The target was a DUF2262 domain-containing protein from Flavobacteriaceae.

Target sequence: MKITKEKLDKDLDIEGSYKIIVTLNTKKIDLRLDPDDATIEETIVLANKLLENFEFYEKKAKDAIVRDFLDNYNENWADEKNGHPQLEEQGFRNNLELNGINFLSKDSIDVFYNENGMFGNHSLIAQSFDGENFDDSTMYG

Starting nanobody, numbered sequentially: QVQLQESGGGLVQAGGSLRLSCAASGNTIFIGREGWYRQAPGKEREFVAAIISPRYTKYADSVKGRFTISRDNAKNTVYLQMNSLKPEDTAVYYCASGYKRYWGQGTQVTVSS

Backbone model:
């Protein structure tokens, strides 16, 4: 899938932001493009870079989330009596469901994952600040 | 829900400084990216600064080196320190959170020559 400016819809609720729905791995995924200090064309380049090699970048995104949250889940959120067992890396990855991707400026990407109840129904976000590596992650919601 | 309140605006002479504050309430633990935007009369709202993560900030070219965004998580407040103010900085300044989903009411900054 390749994004062009003509395929984008302006976000009626968020001035200066754009949105599009794309199909990734047979699922429809909401994308948001927010140029802020860049041009919309630069933000489109960033988005197409990720989409062209999506499996590669998604692995990096999930690696960051596993690195930052797996141990926290097992130590502080796992509860065998309530259906939240201790997990190994693969089990934790299997609970991550892609929800959306925000492309910001020319070099910032937030990849949103549903966590299927591991943390009480929050979003987990893998963050890139260079458009290439996902060095940070956070919880949102 | 998140509620945002700006303060610290006012009238200042060119070359002066102001510090804007944006206090958040509601779902403060999970507030996403925070930023400042401004709107001068007859113009569209424009990006000023964002604090994207605890250590990463971005600035519009027109304010780089003069403005500093920061966040105090203990006070649940985002700041915009504005130095070396110019008449061109005159605008209503708005803070935003939640990927621009939540906005404050705005605070007027007026820079006189």
């Amino acid at each position: 899938m390749k994004i062009t400016k003509e395929k984008l819809d302006k976000d009626l609720d968020i001035e200066g932001s754009y949105k599009i729905i794309v199909t990734l791995n047979t699922k429809k995924i909401d994308l948001r493009l927010d140029p802020d200090d860049a041009t919309i064309e630069e933000t489109i380049v960033l988005a197409n870079k990720l989409l062209e090699n999506f499996e590669f970048y998604e692995k990096k995104a999930k690696d960051a989330i596993v690195r930052d949250f797996l141990d926290n889940y097992n130590e502080n959120w796992a509860d065998e009596k309530n259906g939240h067992p201790q997990l190994e890396e693969q089990g934790f990855r299997n609970n991550l469901e892609l929800n959306g991707i925000n492309f910001l400026s020319k070099d910032s990407i937030d990849v949103f994952y549903n966590e299927n109840g591991m943390f009480g129904n929050h979003s987990l976000i893998a963050q890139s600040f260079d458009g290439e590596n996902f060095d940070d992650s956070t919880m949102y919601g | 829900q998140v509620q945002l309140q700006e303060s610290g605006g006012g009238l200042v002479q060119a070359g002066g400084s102001l510090r804007l504050s944006c206090a958040a309430s509601g779902n403060t633990i999970f507030i996403g990216r925070e930023g400042w935007y401004r709107q001068a009369p007859g113009k569209e709202r424009e990006f000023v600064a964002a604090i994207i993560s605890p250590r990463y900030t971005k600035y519009a070219d027109s304010v780089k080196g003069r403005f500093t965004i920061s966040r105090d998580n203990a006070k649940n407040t985002v700041y915009l320190q504005m130095n070396s103010l110019k008449p061109e900085d005159t605008a209503v300044y708005y803070c935003a959170s939640g990927y621009k989903r939540y906005w404050g009411q705005g605070t007027q900054v007026t820079v006189s020559s």

Every structure and binding outcome here came from prediction, and nothing was measured.

## Mutant 1

Phe30→Gly removed a side chain in the binder's CDR1 that had no stable contact with the target. The mutant ranked lower than the starting design. It docked differently, with Gly30 just grazing target Phe112, perhaps because glycine loosened the loop.

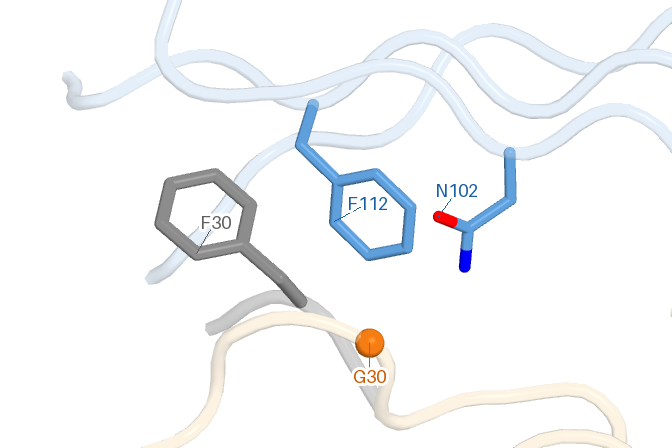
Phe30→Gly near target Asn102 and Phe112, with the old binder overlaid on the new pose (old side chain gray, new orange, target blue). Dashes in these pictures mark polar contacts in a single prediction; the text goes by what most predictions agree on, which may be fewer bonds.

## Mutant 2

In CDR3, Tyr99→Gln replaced a tyrosine that hydrogen-bonded to target Asp110 and packed against target Asp110, Phe112 and Tyr140. The predicted loss was large. No reliable pose emerged, suggesting that a flexible amide could not replace the ring's broad packing surface.

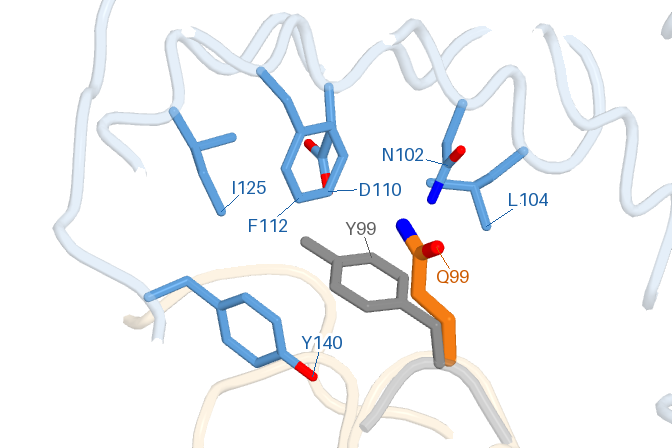
Tyr99→Gln overlaid on the earlier pose, near target Asp110, Phe112 and Tyr140.

## Mutant 3

Phe30→Tyr + Lys100→Leu altered the unengaged phenylalanine and a CDR3 lysine that lay against target Ile14 and formed salt bridges with target Asp34 and Asp36. The pair ranked far lower than the starting design and could not be placed confidently. Lost charge pairing was a plausible cause, although this mutant did not separate the changes.

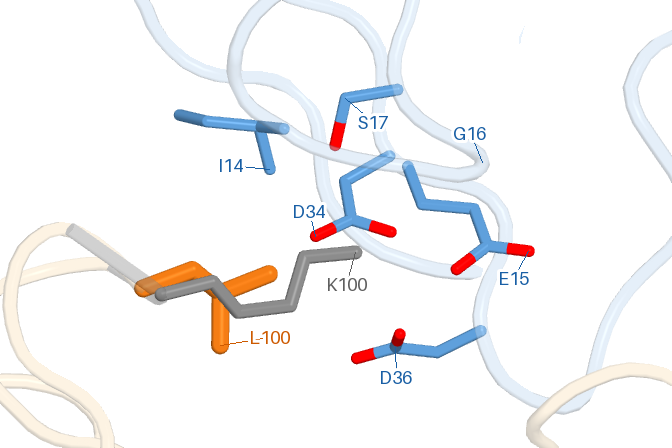
Lys100→Leu overlaid on the earlier pose, near target Ile14, Asp34 and Asp36.

## Mutant 4

Lys58→Gln + Lys100→Tyr replaced that same lysine and another in CDR2, which paired with target Asp37 and Asp107 and hydrogen-bonded to target Ser105. A large predicted loss followed, with no dependable pose. Removing two positive charges probably suited this acidic surface poorly.

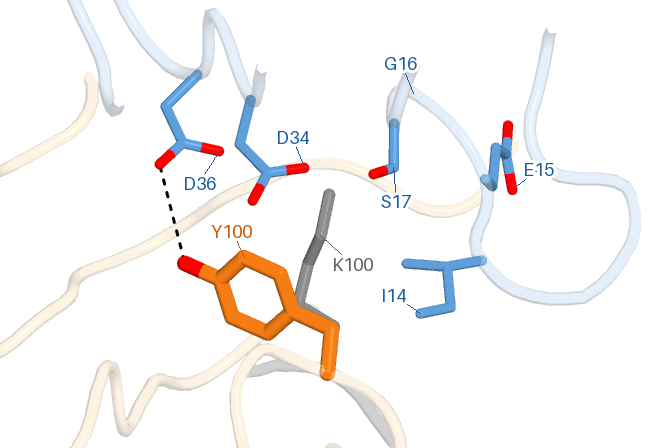
Lys100→Tyr beside target Ile14, Asp34 and Asp36.

## Mutant 5

Arg101→Ala shortened a CDR3 residue that hydrogen-bonded to target Tyr140. It ranked lower than the starting design. Its placement was uncertain, possibly because that bond had helped position the loop.

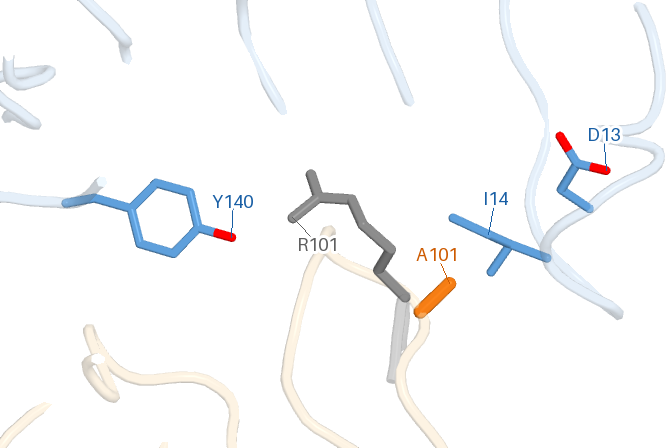
Arg101→Ala overlaid on the earlier pose, near target Ile14 and Tyr140.

## Mutant 6

Tyr99→Asn put a short amide in place of the ring that met target Asp110, Phe112 and Tyr140. The result was a predicted loss. As with glutamine, no convincing pose formed, again pointing to missing aromatic packing.

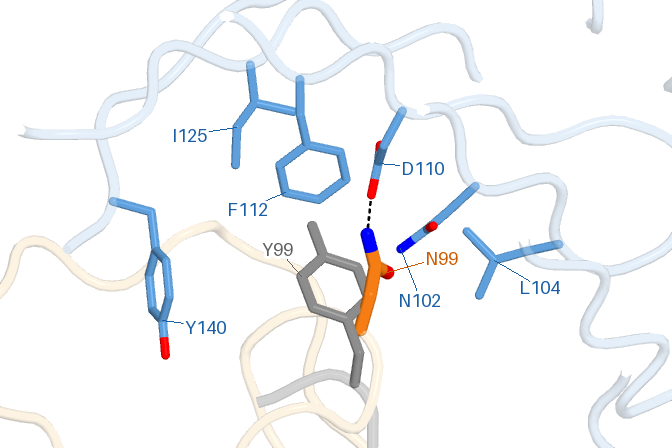
Tyr99→Asn beside target Asp110, Phe112 and Tyr140.

## Mutant 7

Phe30→Arg introduced a charge where phenylalanine had lacked a lasting contact. The ranking was essentially unchanged, and the starting design remained the current lead. Arg30 rested against target Gly141, and binder Ile29 gained packing with target His122, Met139 and Tyr140. The contacts did not explain the lack of benefit.

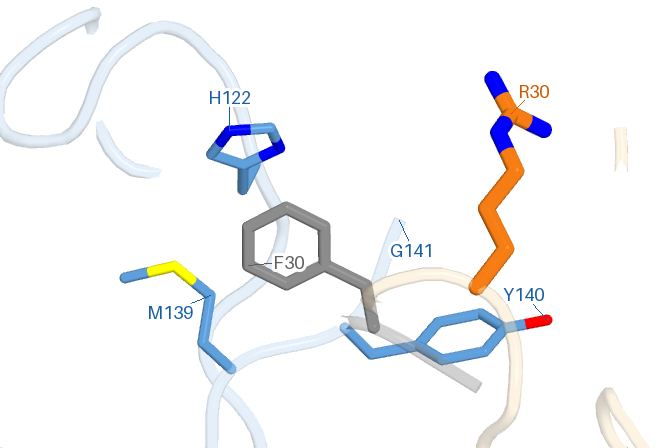
Phe30→Arg beside target His122, Met139, Tyr140 and Gly141.

## Mutant 8

Ile52→Leu reshaped a CDR2 side chain that packed against target Phe129. This mutant ranked higher and became the current lead. Leu52 kept that contact, reached target Leu104 and made a backbone hydrogen bond to target Gln127, while binder Ser53 gained a hydrogen bond to target Asp136. Branching farther from the backbone probably fitted the hydrophobic patch better.

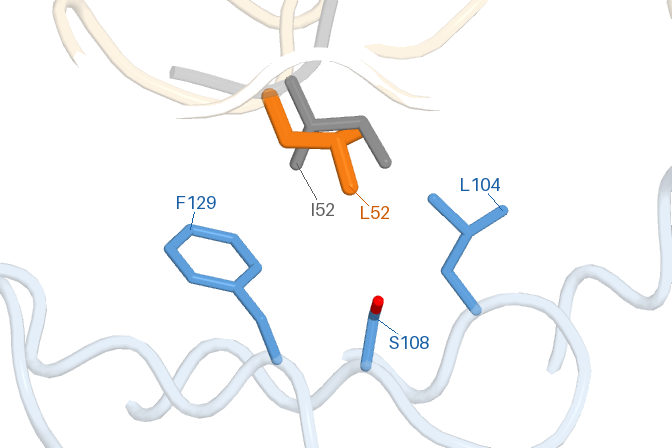
Ile52→Leu beside target Leu104 and Phe129.

## Mutant 9

Arg33→Phe replaced a CDR1 arginine that lay against target Leu104 and formed a salt bridge with target Asp110. It ranked far lower than the current lead and lacked a reliable pose. The ring offered hydrophobic surface, but the site apparently also needed the charge.

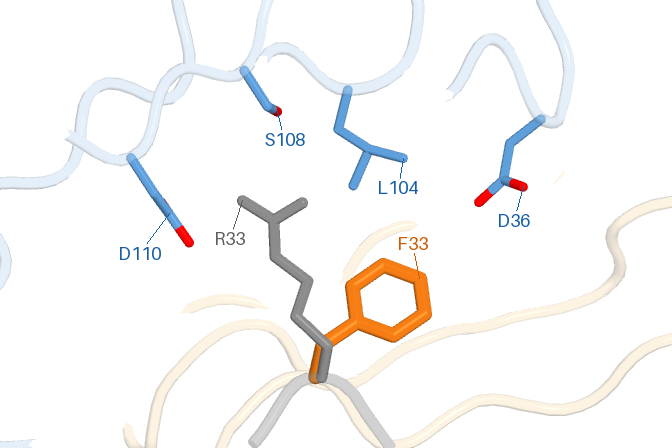
Arg33→Phe overlaid on the earlier pose, near target Leu104 and Asp110.

## Mutant 10

Lys58→Arg + Gly98→Asp changed the lysine bridging target Asp37 and Asp107, along with a CDR3 glycine that had no consistent contact. The pair gave a predicted gain and was carried forward. Arg58 kept only the target Asp107 bridge and hydrogen-bonded to target Ser108. Asp98 packed against target Tyr140, and both it and binder Arg101 hydrogen-bonded to that residue. The added polar bonds likely helped, but neither change could be credited alone.

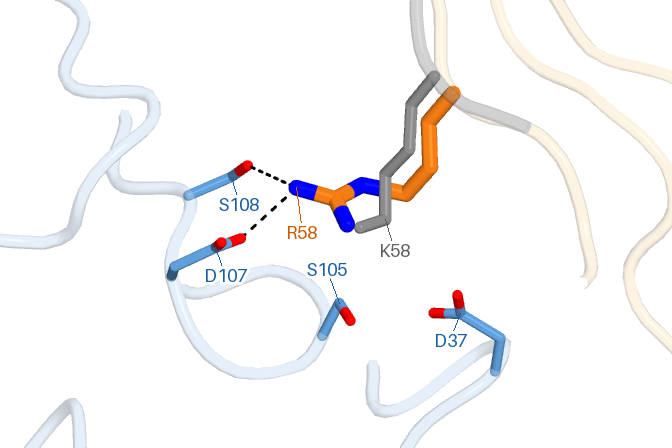
Lys58→Arg beside target Asp37, Asp107 and Ser108.

## Mutant 11

Phe30→Asn placed a small amide at the still unengaged CDR1 position. The mutant ranked higher, becoming the current lead. Asn30 packed against target Met139, Tyr140 and Gly141 and made two hydrogen bonds to the Gly141 backbone, one through its own backbone. A compact polar residue seemed well suited to securing the end of the target chain.

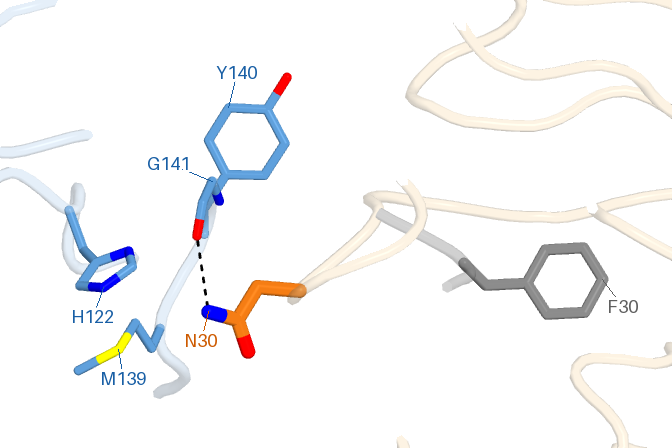
Phe30→Asn near target Met139, Tyr140 and Gly141, with the old binder overlaid on the new pose.

## Mutant 12

Asn30→Gly + Tyr56→His removed that amide and changed a CDR2 ring resting on target Phe129. Together they produced a predicted loss. His56 still met target Phe129, whereas Gly30 retained only the backbone bond to target Gly141. Thinner CDR1 contact was a likely cause, though histidine may have contributed.

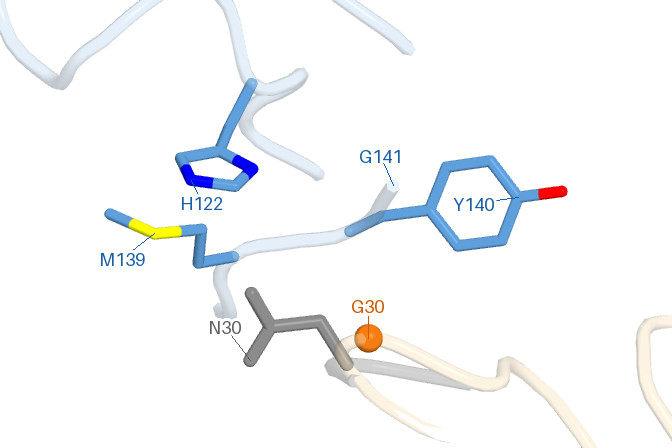
Asn30→Gly beside target Met139, Tyr140 and Gly141.

## Mutant 13

Leu52→Ile restored the original residue where leucine touched target Leu104, Gln127 and Phe129. The reversion ranked far lower than the current lead. Ile52 kept the latter two contacts but lost target Leu104, and a new hydrogen bond from binder Lys100 to the target Glu15 backbone did not compensate. This supported side-chain shape as the reason for leucine's earlier advantage.

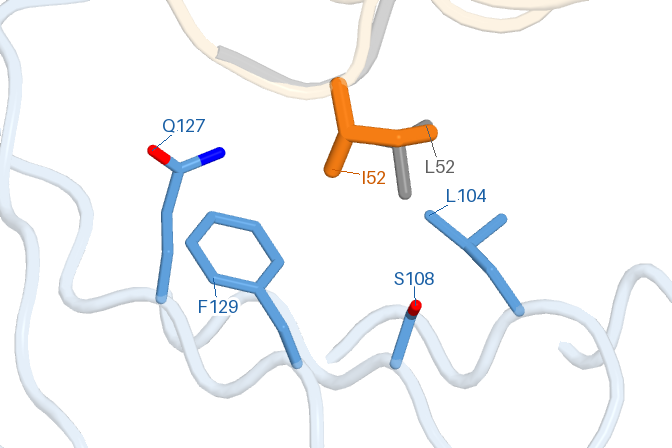
Leu52→Ile beside target Leu104, Gln127 and Phe129.

## Mutant 14

Tyr99→Leu replaced the ring that now packed against target Asn102, Asp110, Phe112 and Tyr140 and hydrogen-bonded to Asp110. The change brought a large predicted loss. Leu99 only brushed target Ile14, Asn102 and Phe112, binder Asn30 and Asp98 lost contacts, and binder Arg101 came near the like charge of target Arg32. Hydrophobicity alone appeared insufficient, and tyrosine may also have supported neighboring contacts.

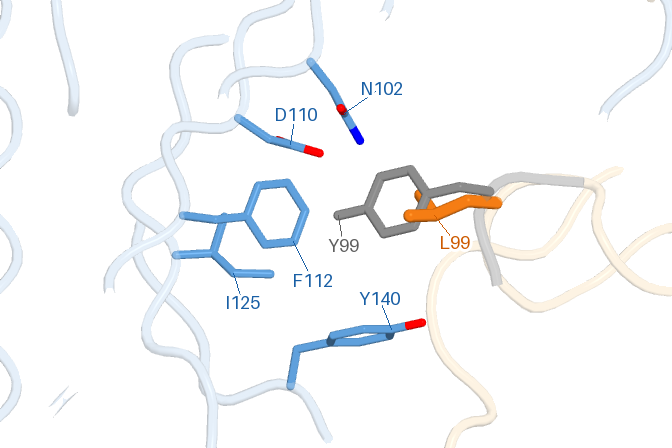
Tyr99→Leu beside target Asn102, Asp110, Phe112 and Tyr140.

## Mutant 15

Gly32→Thr + Arg58→Ser altered a CDR1 glycine that grazed target Tyr140 and the arginine engaging target Ser105, Asp107 and Ser108. This combination ranked far lower. Thr32 packed against target Tyr140, and binder Ile29 gained contacts as binder Asn30 lost several. Ser58 made only a faint contact with target Asp37. The missing salt bridge, the rearranged CDR1 contacts or both could have been responsible.

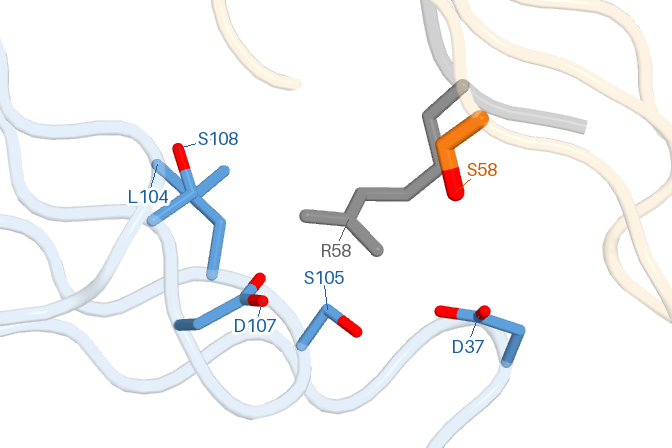
Arg58→Ser beside target Asp37, Ser105, Asp107 and Ser108.

## Mutant 16

Lys100→Leu, now alone, replaced the lysine contacting target Ile14, Asp34 and Asp36. The predicted loss against the current lead was large, and no trustworthy pose remained. Leucine could not pair with the aspartates, which probably also hurt both earlier mutants lacking this lysine.

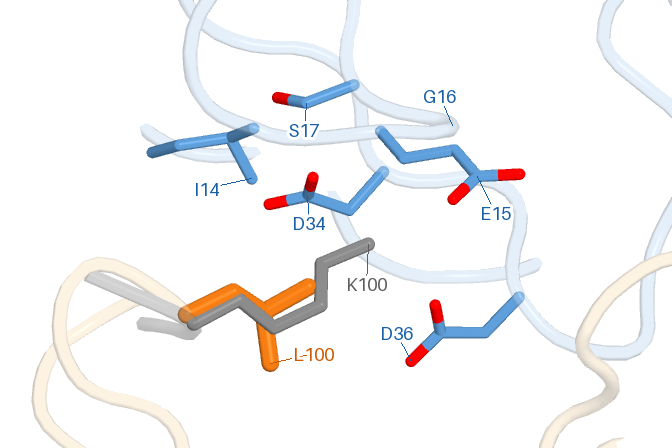
Lys100→Leu overlaid on the earlier pose, near target Ile14, Asp34 and Asp36.

## Mutant 17

Asn30→Leu + Arg33→Pro removed the amide bonded to target Gly141 and the arginine that touched target Leu104 and now bridged target Asp34 and Asp110. The mutant ranked far lower, with its placement unresolved. Neither new side chain could supply those polar bonds, and proline may have distorted CDR1, but their effects were not separable.

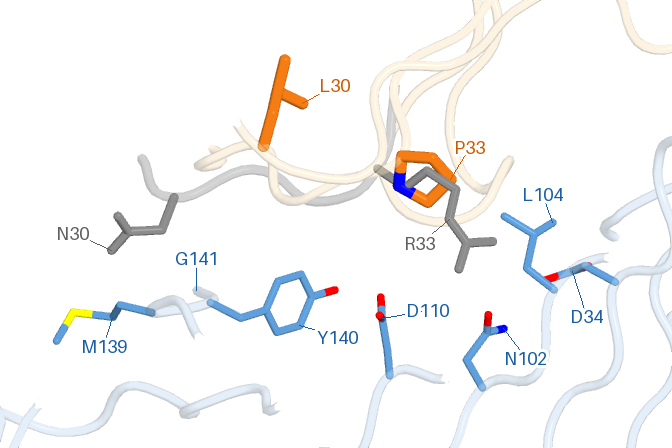
Asn30→Leu + Arg33→Pro overlaid on the earlier pose, near target Asp34, Asp110 and Gly141.

## Overall result

The best design was mutant 11, carrying Phe30→Asn + Ile52→Leu + Lys58→Arg + Gly98→Asp. It ranked far higher than the starting design, and its interface was predicted with confidence.

Final sequence: QVQLQESGGGLVQAGGSLRLSCAASGNTINIGREGWYRQAPGKEREFVAAILSPRYTRYADSVKGRFTISRDNAKNTVYLQMNSLKPEDTAVYYCASDYKRYWGQGTQVTVSS

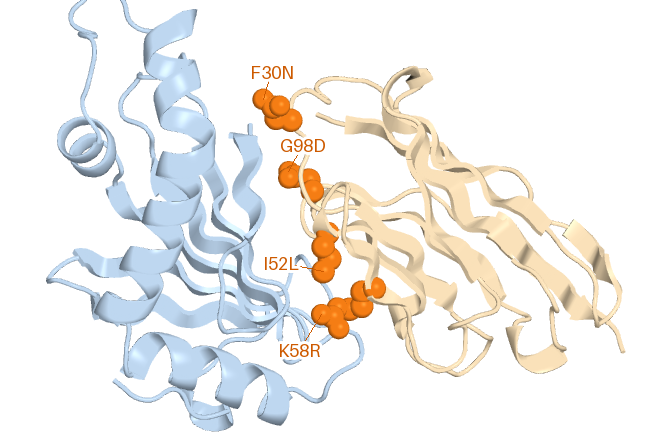
The final complex, with the target pale blue, the binder pale orange and the changed side chains as orange spheres.

The predictions favored a binder that met the target's acidic residues with positive charges: Arg33 at target Asp34 and Asp110, Arg58 at target Asp107, and Lys100 at target Asp34 and Asp36. Binder Arg45 and Arg55 added salt bridges to target Glu15 and Asp136, and framework Tyr37 and Phe47 lay against target Asp36, although none of these four was varied.

Elsewhere on the binder, the predictions favored tyrosine at 99 for its ring and hydrogen bond, leucine at 52 to span target Leu104 and Phe129, and asparagine at 30 to bond with target Gly141. Binder Arg101 and Asp98 engaged target Tyr140, though Asp98 was introduced only together with Arg58. The changes to avoid, on these predictions, were removing the positive charge at binder positions 33, 58, 100 or 101, trading Tyr99 for an amide or leucine, placing glycine at 30, and returning to isoleucine at 52.